# Reading an Antibody Interface on Acyl Carrier Protein

An arginine stands out on the surface of Vibrio acyl carrier protein, our target. It shares a loop with a second arginine, amid acidic side chains and beside a small hydrophobic patch. The binder is an antibody Fv with a heavy chain (HC) and a light chain (LC).

Target sequence: MNDSQVFQLIKDAMVELFELDPNDVVLDAHIVDDLELDSIDAVDLIVHLQRQTDIKIKPEEFKSVRRVEDIVAVVLSLVETAEA

Starting design: VH: EVQLQESGPSLVKPSQTLSLTCSVTGDSVTSGEWSWIRKFPGNKLEYMGYIESDGSTLYHPSLKSRISITRDTSKNQHYLQLSSVTTEDTATYYCANRGLAYWGEGTLVTVSA VL: DIVLTQSPATLSVTPGDSVSLSCRASQSVHFILHWYQQKSHESPRLLIKYANELESGIPSRFSGSGSGTDFTLSINSVETEDFGMYFCQQSVDHLFTFGGGTKLEIK

Predicted complex (target, then binder):
């Protein structure tokens, strides 16, 4: 998967799971302040992404996540490791 | 439109605390995330840290023991304090938003005996 | 620390030339790399975000490309106002780092 495919995957997941406006799910959007999501939502997102990618995502990898771009970076790193 | 302006002393003596103010217009300090960056002689840029909308901070590890970033929401200002300065802290200091799209004009601080 | 290495350190050109500036990262930053211009006595100005997204108000003669560890800023037909310093910056982790810069100067 390339960079734009991963971003689109995450964007689609967030829109579907949290009923967000697709236009609000941009790379620099702040998860809490802009998208109004919380720690429960983070767990739901992790579970959803693991089902779609078959990549194991540890909760500690999301501890420093604040913006959509941080989620994309975590997933890209995990995809690169799995495909190696 | 977001505008930022740095203010503070241009000369600080070694071992003192450098204190700078960033005044923000066009956005609230509580609604945004704000950063401090410095540019050393020789064009080296260093990201110093930022303050989140909830007031929490993240600092460059090499500065963590000496740096404090705070804010005053009633004045729409945020502040940099850097303790125990040396001549190696001589730099132009900028405030910016976290995305580094809006920068202040910068203020040169010289650390000299 | 993710080290960003820019080359060349200085690029001397005539207005109208097309140029490419290089930024290389010590480890993958994916596409999360940004480009800045800084002219004398001015603050840095964001040109390109996320490797190839042109910032609003930036002339279309600027473009960015690359991913992973190798990135390029291109200026098609350099104008006199383009001379100055150019920096790359990564935000893939919270410890943002900048490249050492490329000086674009008139030949």
């Amino acid at each position: 998967m390339n960079d734009s495919q991963v971003f689109q995957l995450i964007k689609d997941a967030m829109v579907e799971l949290f009923e967000l406006d697709p236009n609000d799910v941009v790379l620099d959007a702040h998860i809490v302040d802009d998208l109004e999501l919380d720690s429960i939502d983070a767990v739901d997102l992790i579970v959803h992404l693991q089902r779609q990618t078959d990549i194991k995502i540890k909760p500690e990898e999301f501890k420093s996540v604040r913006r959509v771009e941080d989620i994309v970076a975590v997933v890209l790193s995990l995809v690169e490791t799995a495909e190696a | 439109e977001v505008q930022l302006q740095e203010s503070g002393p241009s000369l600080v003596k070694p071992s003192q605390t450098l204190s700078l103010t960033c005044s923000v217009t066009g956005d609230s300090v509580t609604s945004g995330e704000w950063s401090w960056i410095r540019k050393f002689p020789g064009n080296k840029l260093e990201y110093m840290g930022y303050i989140e909308s909830d007031g929490s901070t993240l600092y460059h590890p090499s500065l963590k023991s000496r740096i404090s970033i705070t804010r005053d929401t009633s004045k729409n200002q945020h502040y940099l304090q850097l303790s125990s300065v040396t001549t190696e802290d001589t730099a132009t200091y900028y405030c910016a938003n976290r995305g580094l799209a809006y920068w202040g004009e910068g203020t040169l601080v010289t650390v000299s005996a | 620390d993710i080290v960003l290495t820019q080359s060349p350190a200085t690029l001397s050109v005539t207005p109208g030339d097309s140029v490419s500036l290089s930024c290389r990262a010590s480890q993958s930053v994916h596409f999360i790399l940004h480009w800045y211009q800084q002219k004398s006595h001015e603050s840095p100005r964001l040109l390109i975000k996320y490797a190839n997204e042109l910032e609003s108000g930036i002339p279309s003669r600027f473009s960015g490309s690359g991913s992973g560890t190798d990135f390029t800023l291109s200026i098609n037909s350099v104008e006199t106002e383009d001379f100055g310093m150019y920096f790359c910056q990564q935000s893939v982790d919270h410890l943002f780092t900048f490249g050492g810069g490329t000086k674009l100067e008139i030949k």

All structures and binding outcomes here are computed, not measured. Numbering is sequential along each chain and follows no antibody convention. Binder residues carry HC or LC, and unprefixed residues belong to the target. Each mutant is built on, and compared with, the best design so far, called the working design.

## The arginine loop and its acidic neighbours

The first mutant combines HC R98D/G99L with LC Y50H/D93N. In CDR-H3, HC R98 forms a salt bridge with E69 but lies against the like-charged R67. In CDR-L2, LC Y50 rests on L27 and E69 and hydrogen-bonds to the latter. HC G99 and LC D93 make no steady contact. Is this mutant predicted to bind more tightly than the start?

Result: Yes, and it becomes the working design. HC D98 forms a salt bridge with R67, HC L99 lies against D28 and R67, and LC H50 touches L27 while hydrogen-bonding to D28 and E69. LC N93 stays unengaged. Elsewhere, LC K49 pairs with D28 and the HC G32 backbone bonds to D33. Turning repulsion into attraction at R67 plausibly helps, though no single mutation can take the credit.

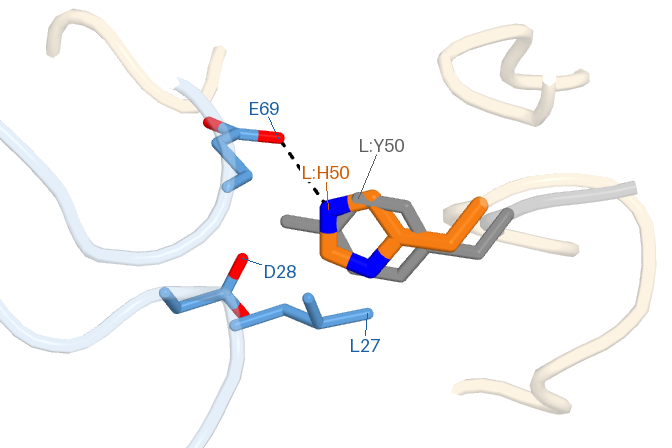
LC Y50H beside L27, D28 and E69, with the old side chain gray, the new one orange and target residues blue. Dashes in these pictures mark polar contacts in a single prediction; some don't hold up in repeat predictions, and the text doesn't count them.

Next comes HC T30S/S56D with LC I32T/E53H. Neither HC position has a steady partner, while LC I32 grazes E69 and A73, and LC E53 grazes L27. Does this set improve or worsen predicted binding?

Result: It worsens it greatly and is dropped. The complex cannot be modelled reliably, so contacts offer no explanation.

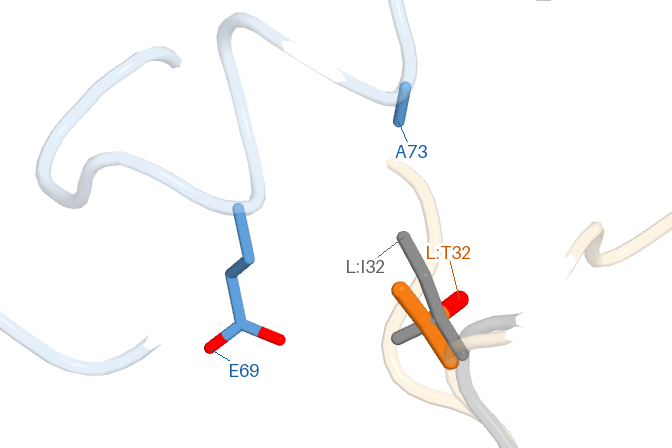
LC I32T beside E69 and A73.

Now take HC G32E/S53T/L58Y with LC H50Y. The HC G32 backbone bonds to D33, HC S53 brushes H30 and D33, and HC L58 has no lasting contact. LC H50 engages L27, D28 and E69. Does the prediction favour or disfavour this combination?

Result: It strongly disfavours it, and no dependable structure emerges. Restoring tyrosine may cost the bond to D28, but the starting design accommodates that tyrosine, so the HC mutations may matter too.

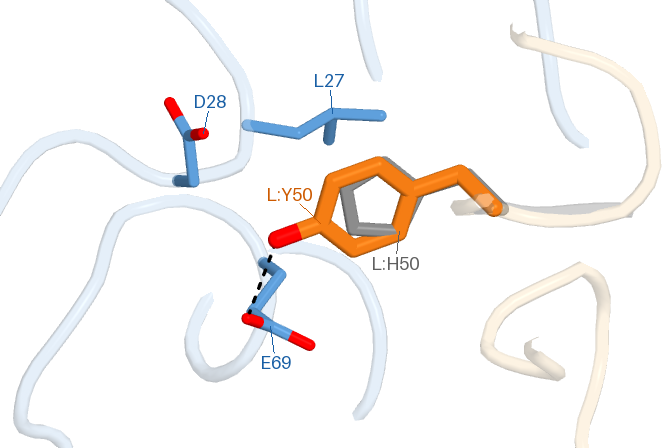
LC H50Y beside L27, D28 and E69.

## The target's last helix

LC H30R changes a CDR-L1 histidine that lies along A73, L76 and S77 and hydrogen-bonds to S77 and E80. Is this mutant expected to be a worse binder than the working design?

Result: Yes, far worse, and its placement on the target is uncertain. Arginine looks attractive near the acidic E80, but this spot probably needs a compact ring that both fits against the helix and makes hydrogen bonds.

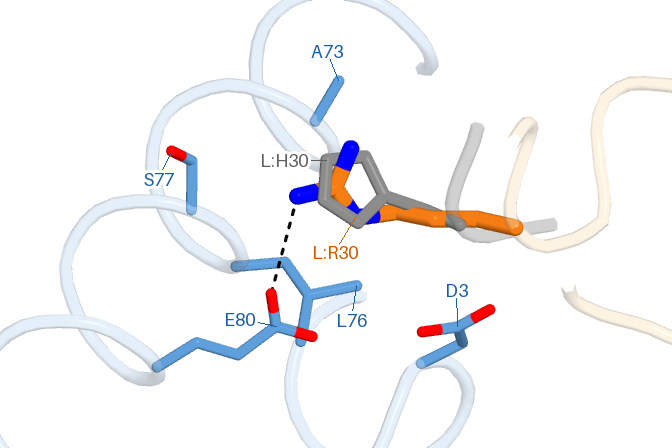
LC H30R beside D3, A73, L76, S77 and E80.

LC H30F/H34Y/H50I/H94R replaces four histidines. LC H30 sits on that helix, LC H34 just reaches E69, and LC H50 meets L27, D28 and E69. LC H94 touches R66 and hydrogen-bonds to D70. Do these mutations compromise predicted binding?

Result: Yes, severely, leaving no trustworthy model of the complex. Phenylalanine and isoleucine cannot reproduce histidine's side-chain hydrogen bonds, which may contribute, but the four effects cannot be separated.

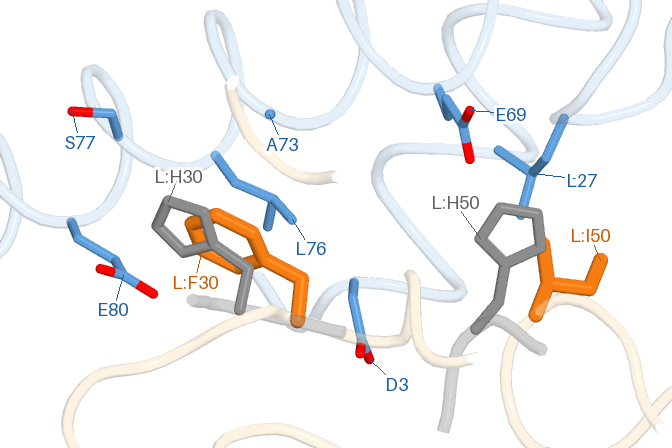
LC H30F/H50I among D3, L27, E69, A73, L76, S77 and E80.

## Around target D33 and E69

HC S53E alters a CDR-H2 serine in light contact with H30 and D33. Is the mutant predicted to hold the target more tightly?

Result: No, predicted binding is weaker, and the serine stays. The new contacts are uncertain, but a glutamate this close to D33 would plausibly be repelled.

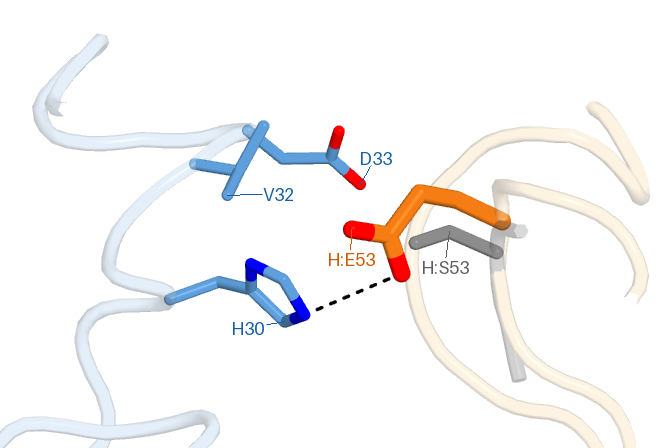
HC S53E beside H30, V32 and D33.

LC I32L swaps a CDR-L1 isoleucine, which only skims E69 and A73, for its isomer. Does that improve or worsen modelled binding?

Result: It improves it, and the mutation joins the working design. LC L32 settles against E69 and A73, LC F31 gains contact with E69, and LC N93 hydrogen-bonds to S64. Moving the side chain's branch outward by one carbon seems to fit the helix better.

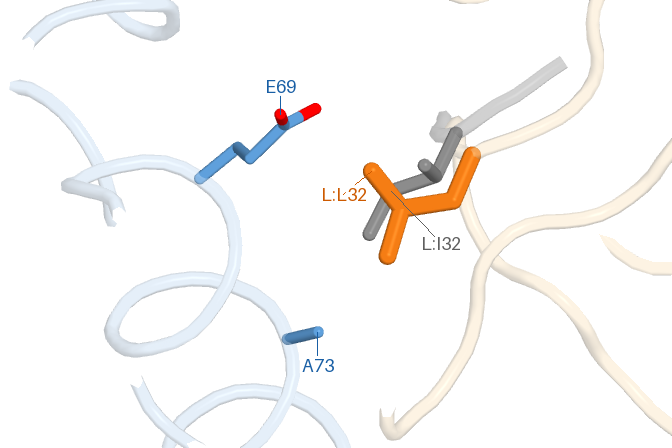
LC I32L beside E69 and A73.

LC H50L replaces the histidine that rests on L27 and hydrogen-bonds to D28 and E69. Is it computed to favour binding or disfavour it?

Result: It disfavours it heavily, with no reliable bound arrangement. Leucine might suit L27, but it offers the carboxylates no hydrogen-bond donor, as histidine and the original tyrosine do.

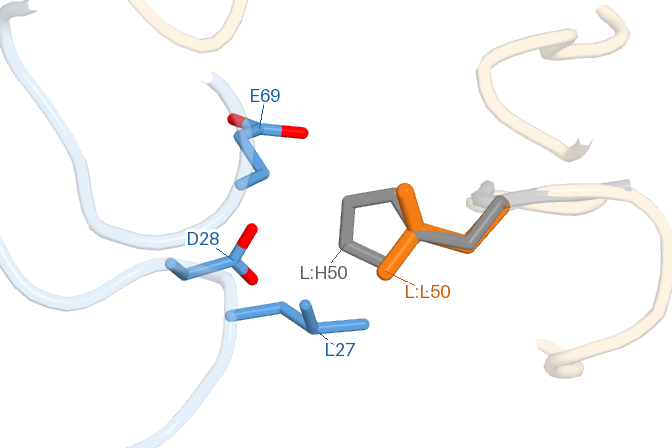
LC H50L, laid onto the earlier design's pose, beside L27, D28 and E69.

Consider HC S53G/S56H/D98Y with LC L32Y. HC S53 now hydrogen-bonds to D33, HC S56 has no steady partner, HC D98 pairs with R67, and LC L32 sits against E69 and A73. Is the mutant predicted to bind worse than the working design?

Result: Yes, much worse, and it cannot be placed with confidence. Tyrosine removes the charge facing R67 and may be too bulky at LC position 32, though neither effect is isolated.

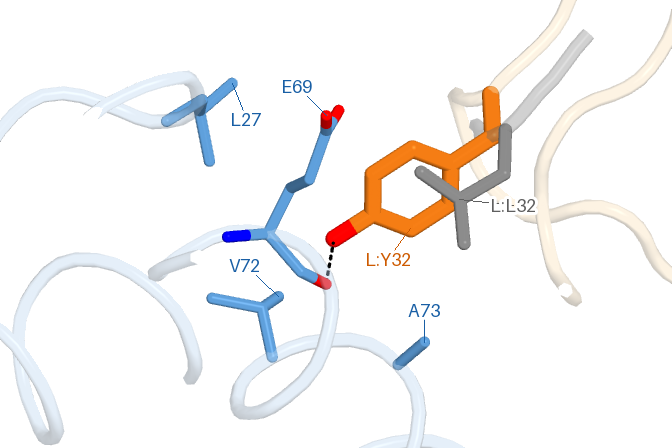
LC L32Y beside L27, E69, V72 and A73.

HC S53F puts an aromatic ring in place of the serine that bonds to D33. Does it compromise predicted binding?

Result: No, it roughly matches the working design, which keeps its serine. HC F53 lies against H30, V32 and D33, while LC L32 loses contact with A73. The added packing may offset the lost hydrogen bond. Since a large residue fits here, glutamate's trouble is more likely charge than size.

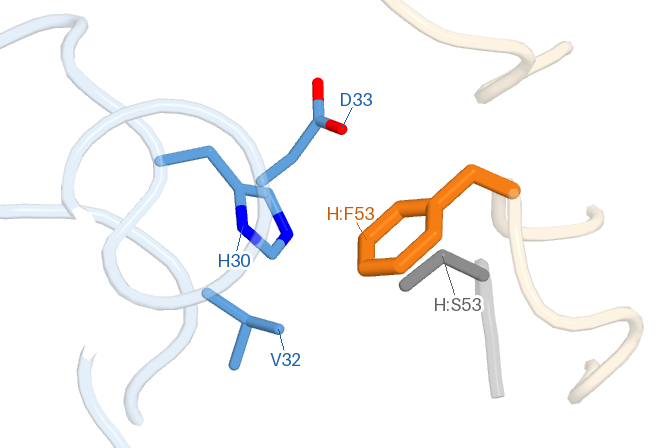
HC S53F beside H30, V32 and D33.

## Around target R66

HC Y50N shortens a CDR-H2 side chain that hydrogen-bonds to R66. Is the mutant expected to bind more tightly?

Result: Yes, predicted binding is tighter, and the mutation is carried forward. HC N50 keeps the bond to R66. HC E33 gives up its hydrogen bond to H30 and gains a salt bridge with R66, HC E52 picks up a bond to H30, and LC L32 slips off A73. The smaller residue may let its polar neighbours rearrange favourably.

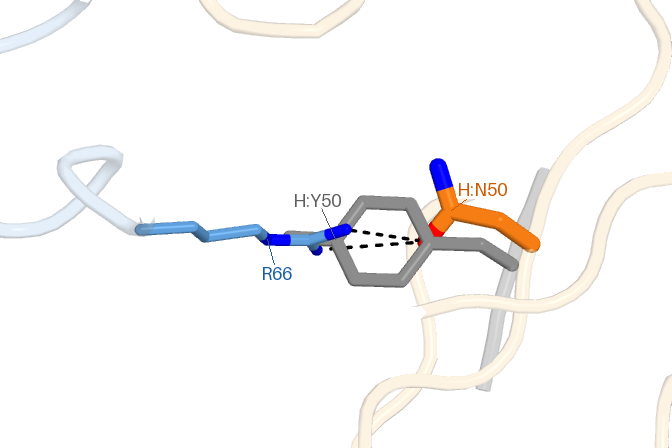
HC Y50N beside R66.

LC H94L changes the CDR-L3 histidine that lies against R66 and D70 and hydrogen-bonds to D70. Does predicted binding improve or worsen?

Result: It worsens, so the histidine stays. LC L94 touches S64 and R66 but loses D70, and the bonds from HC N50 to R66 and HC E52 to H30 also disappear. Nonpolar contact apparently cannot replace this polar network.

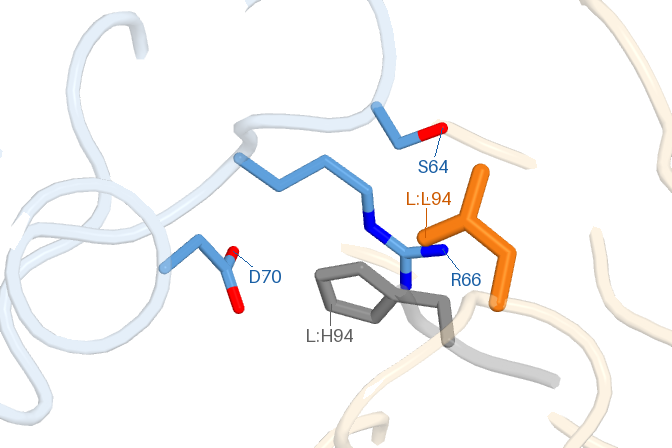
LC H94L beside S64, R66 and D70.

HC E33K reverses the charge of a CDR-H1 glutamate that leans on R66 and forms a salt bridge with it. Does the prediction favour or disfavour the reversal?

Result: It favours it, and the working design takes the lysine. HC K33 rests on H30 and forms a salt bridge with D33, although it sits near the positive R67 and the HC G32 backbone bond to D33 is lost. The new partners seem to outweigh those costs. A position within reach of both acids and bases is worth testing with either charge.

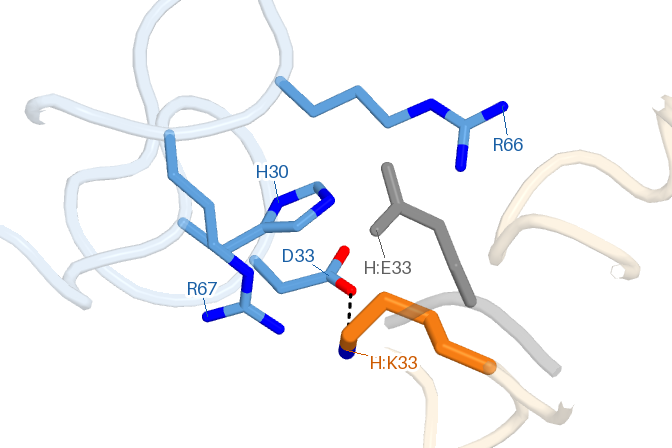
HC E33K among H30, D33, R66 and R67.

## CDR-H3 and its surroundings

HC L99R puts a charge where leucine lies against D28 and R67. Is this mutant predicted to be a worse binder?

Result: No, it comes out about the same, and leucine is retained. HC R99 keeps that packing and adds salt bridges with D28 and E69. However, it brings positive charge near R67, and LC E53 ends up near the like-charged D28. Attraction and repulsion may cancel.

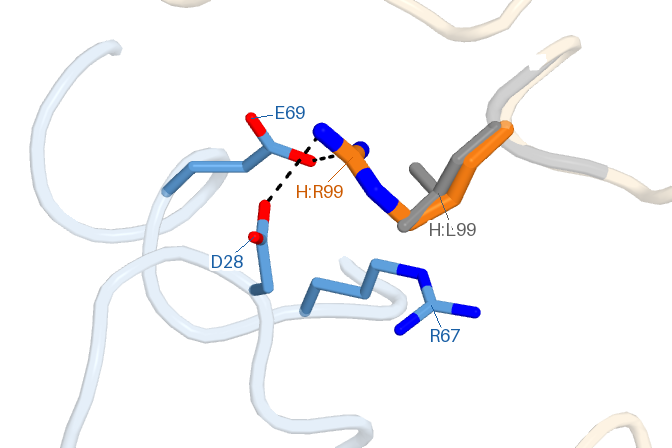
HC L99R beside D28, R67 and E69.

HC A101D replaces a CDR-H3 alanine that has no steady contact with the target. Does it compromise modelled binding?

Result: No, it is about level with the working design and is not adopted. The aspartate finds no target partner either, which probably explains the indifference, although LC H50 loses its bond to D28.

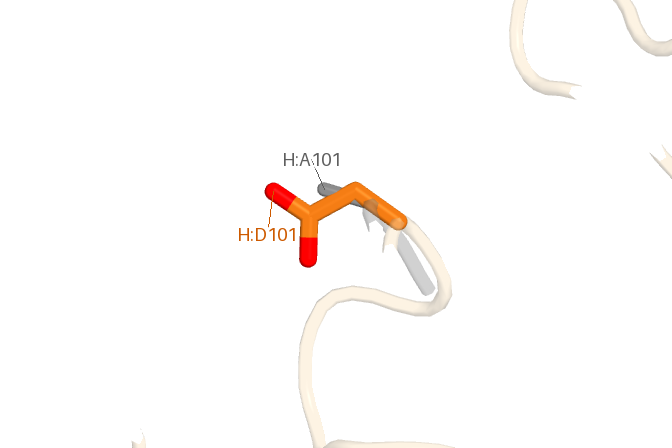
HC A101D, with no target residue close enough to draw.

## The whole interface

The best design overall carries HC E33K/Y50N/R98D/G99L and LC I32L/Y50H/D93N. It is predicted to bind far better than the start, with a confidently modelled interface.

Final design: VH: EVQLQESGPSLVKPSQTLSLTCSVTGDSVTSGKWSWIRKFPGNKLEYMGNIESDGSTLYHPSLKSRISITRDTSKNQHYLQLSSVTTEDTATYYCANDLLAYWGEGTLVTVSA VL: DIVLTQSPATLSVTPGDSVSLSCRASQSVHFLLHWYQQKSHESPRLLIKHANELESGIPSRFSGSGSGTDFTLSINSVETEDFGMYFCQQSVNHLFTFGGGTKLEIK

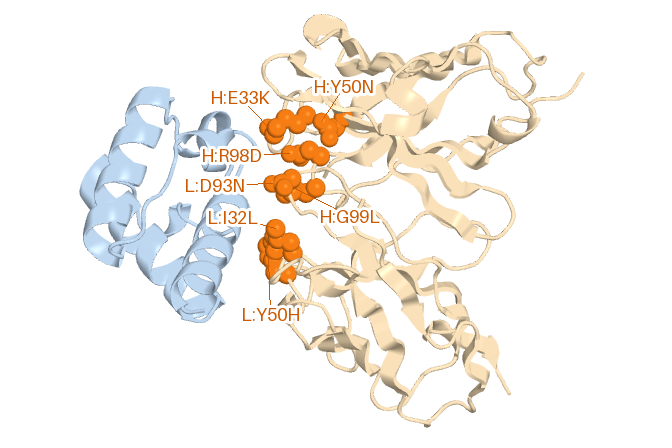
The final complex, with the target pale blue, the binder pale orange and side chains that differ from the start as orange spheres.

On the heavy chain, the predictions favour charges matched to their immediate neighbours: HC D98 for R67, HC E52 for R66 and HC K33 for D33. Small hydrogen-bonding residues support them, HC N50 at R66 and HC S53 at D33, while HC L99 supplies packing against D28 and R67.

On the light chain, they favour histidines that both pack and hydrogen-bond: LC H30 at S77, LC H50 at D28 and E69, and LC H94 at D70. The aromatic LC F31 covers the hydrophobic L27, V72 and L76, LC K49 pairs with D28, and leucine suits LC position 32 better than isoleucine.

The predictions argue against arginine at LC position 30, leucine at LC positions 50 and 94, and glutamate at HC position 53. They show no clear gain from an aromatic ring at HC position 53, or from salt bridges at HC position 99 that also bring like charges together.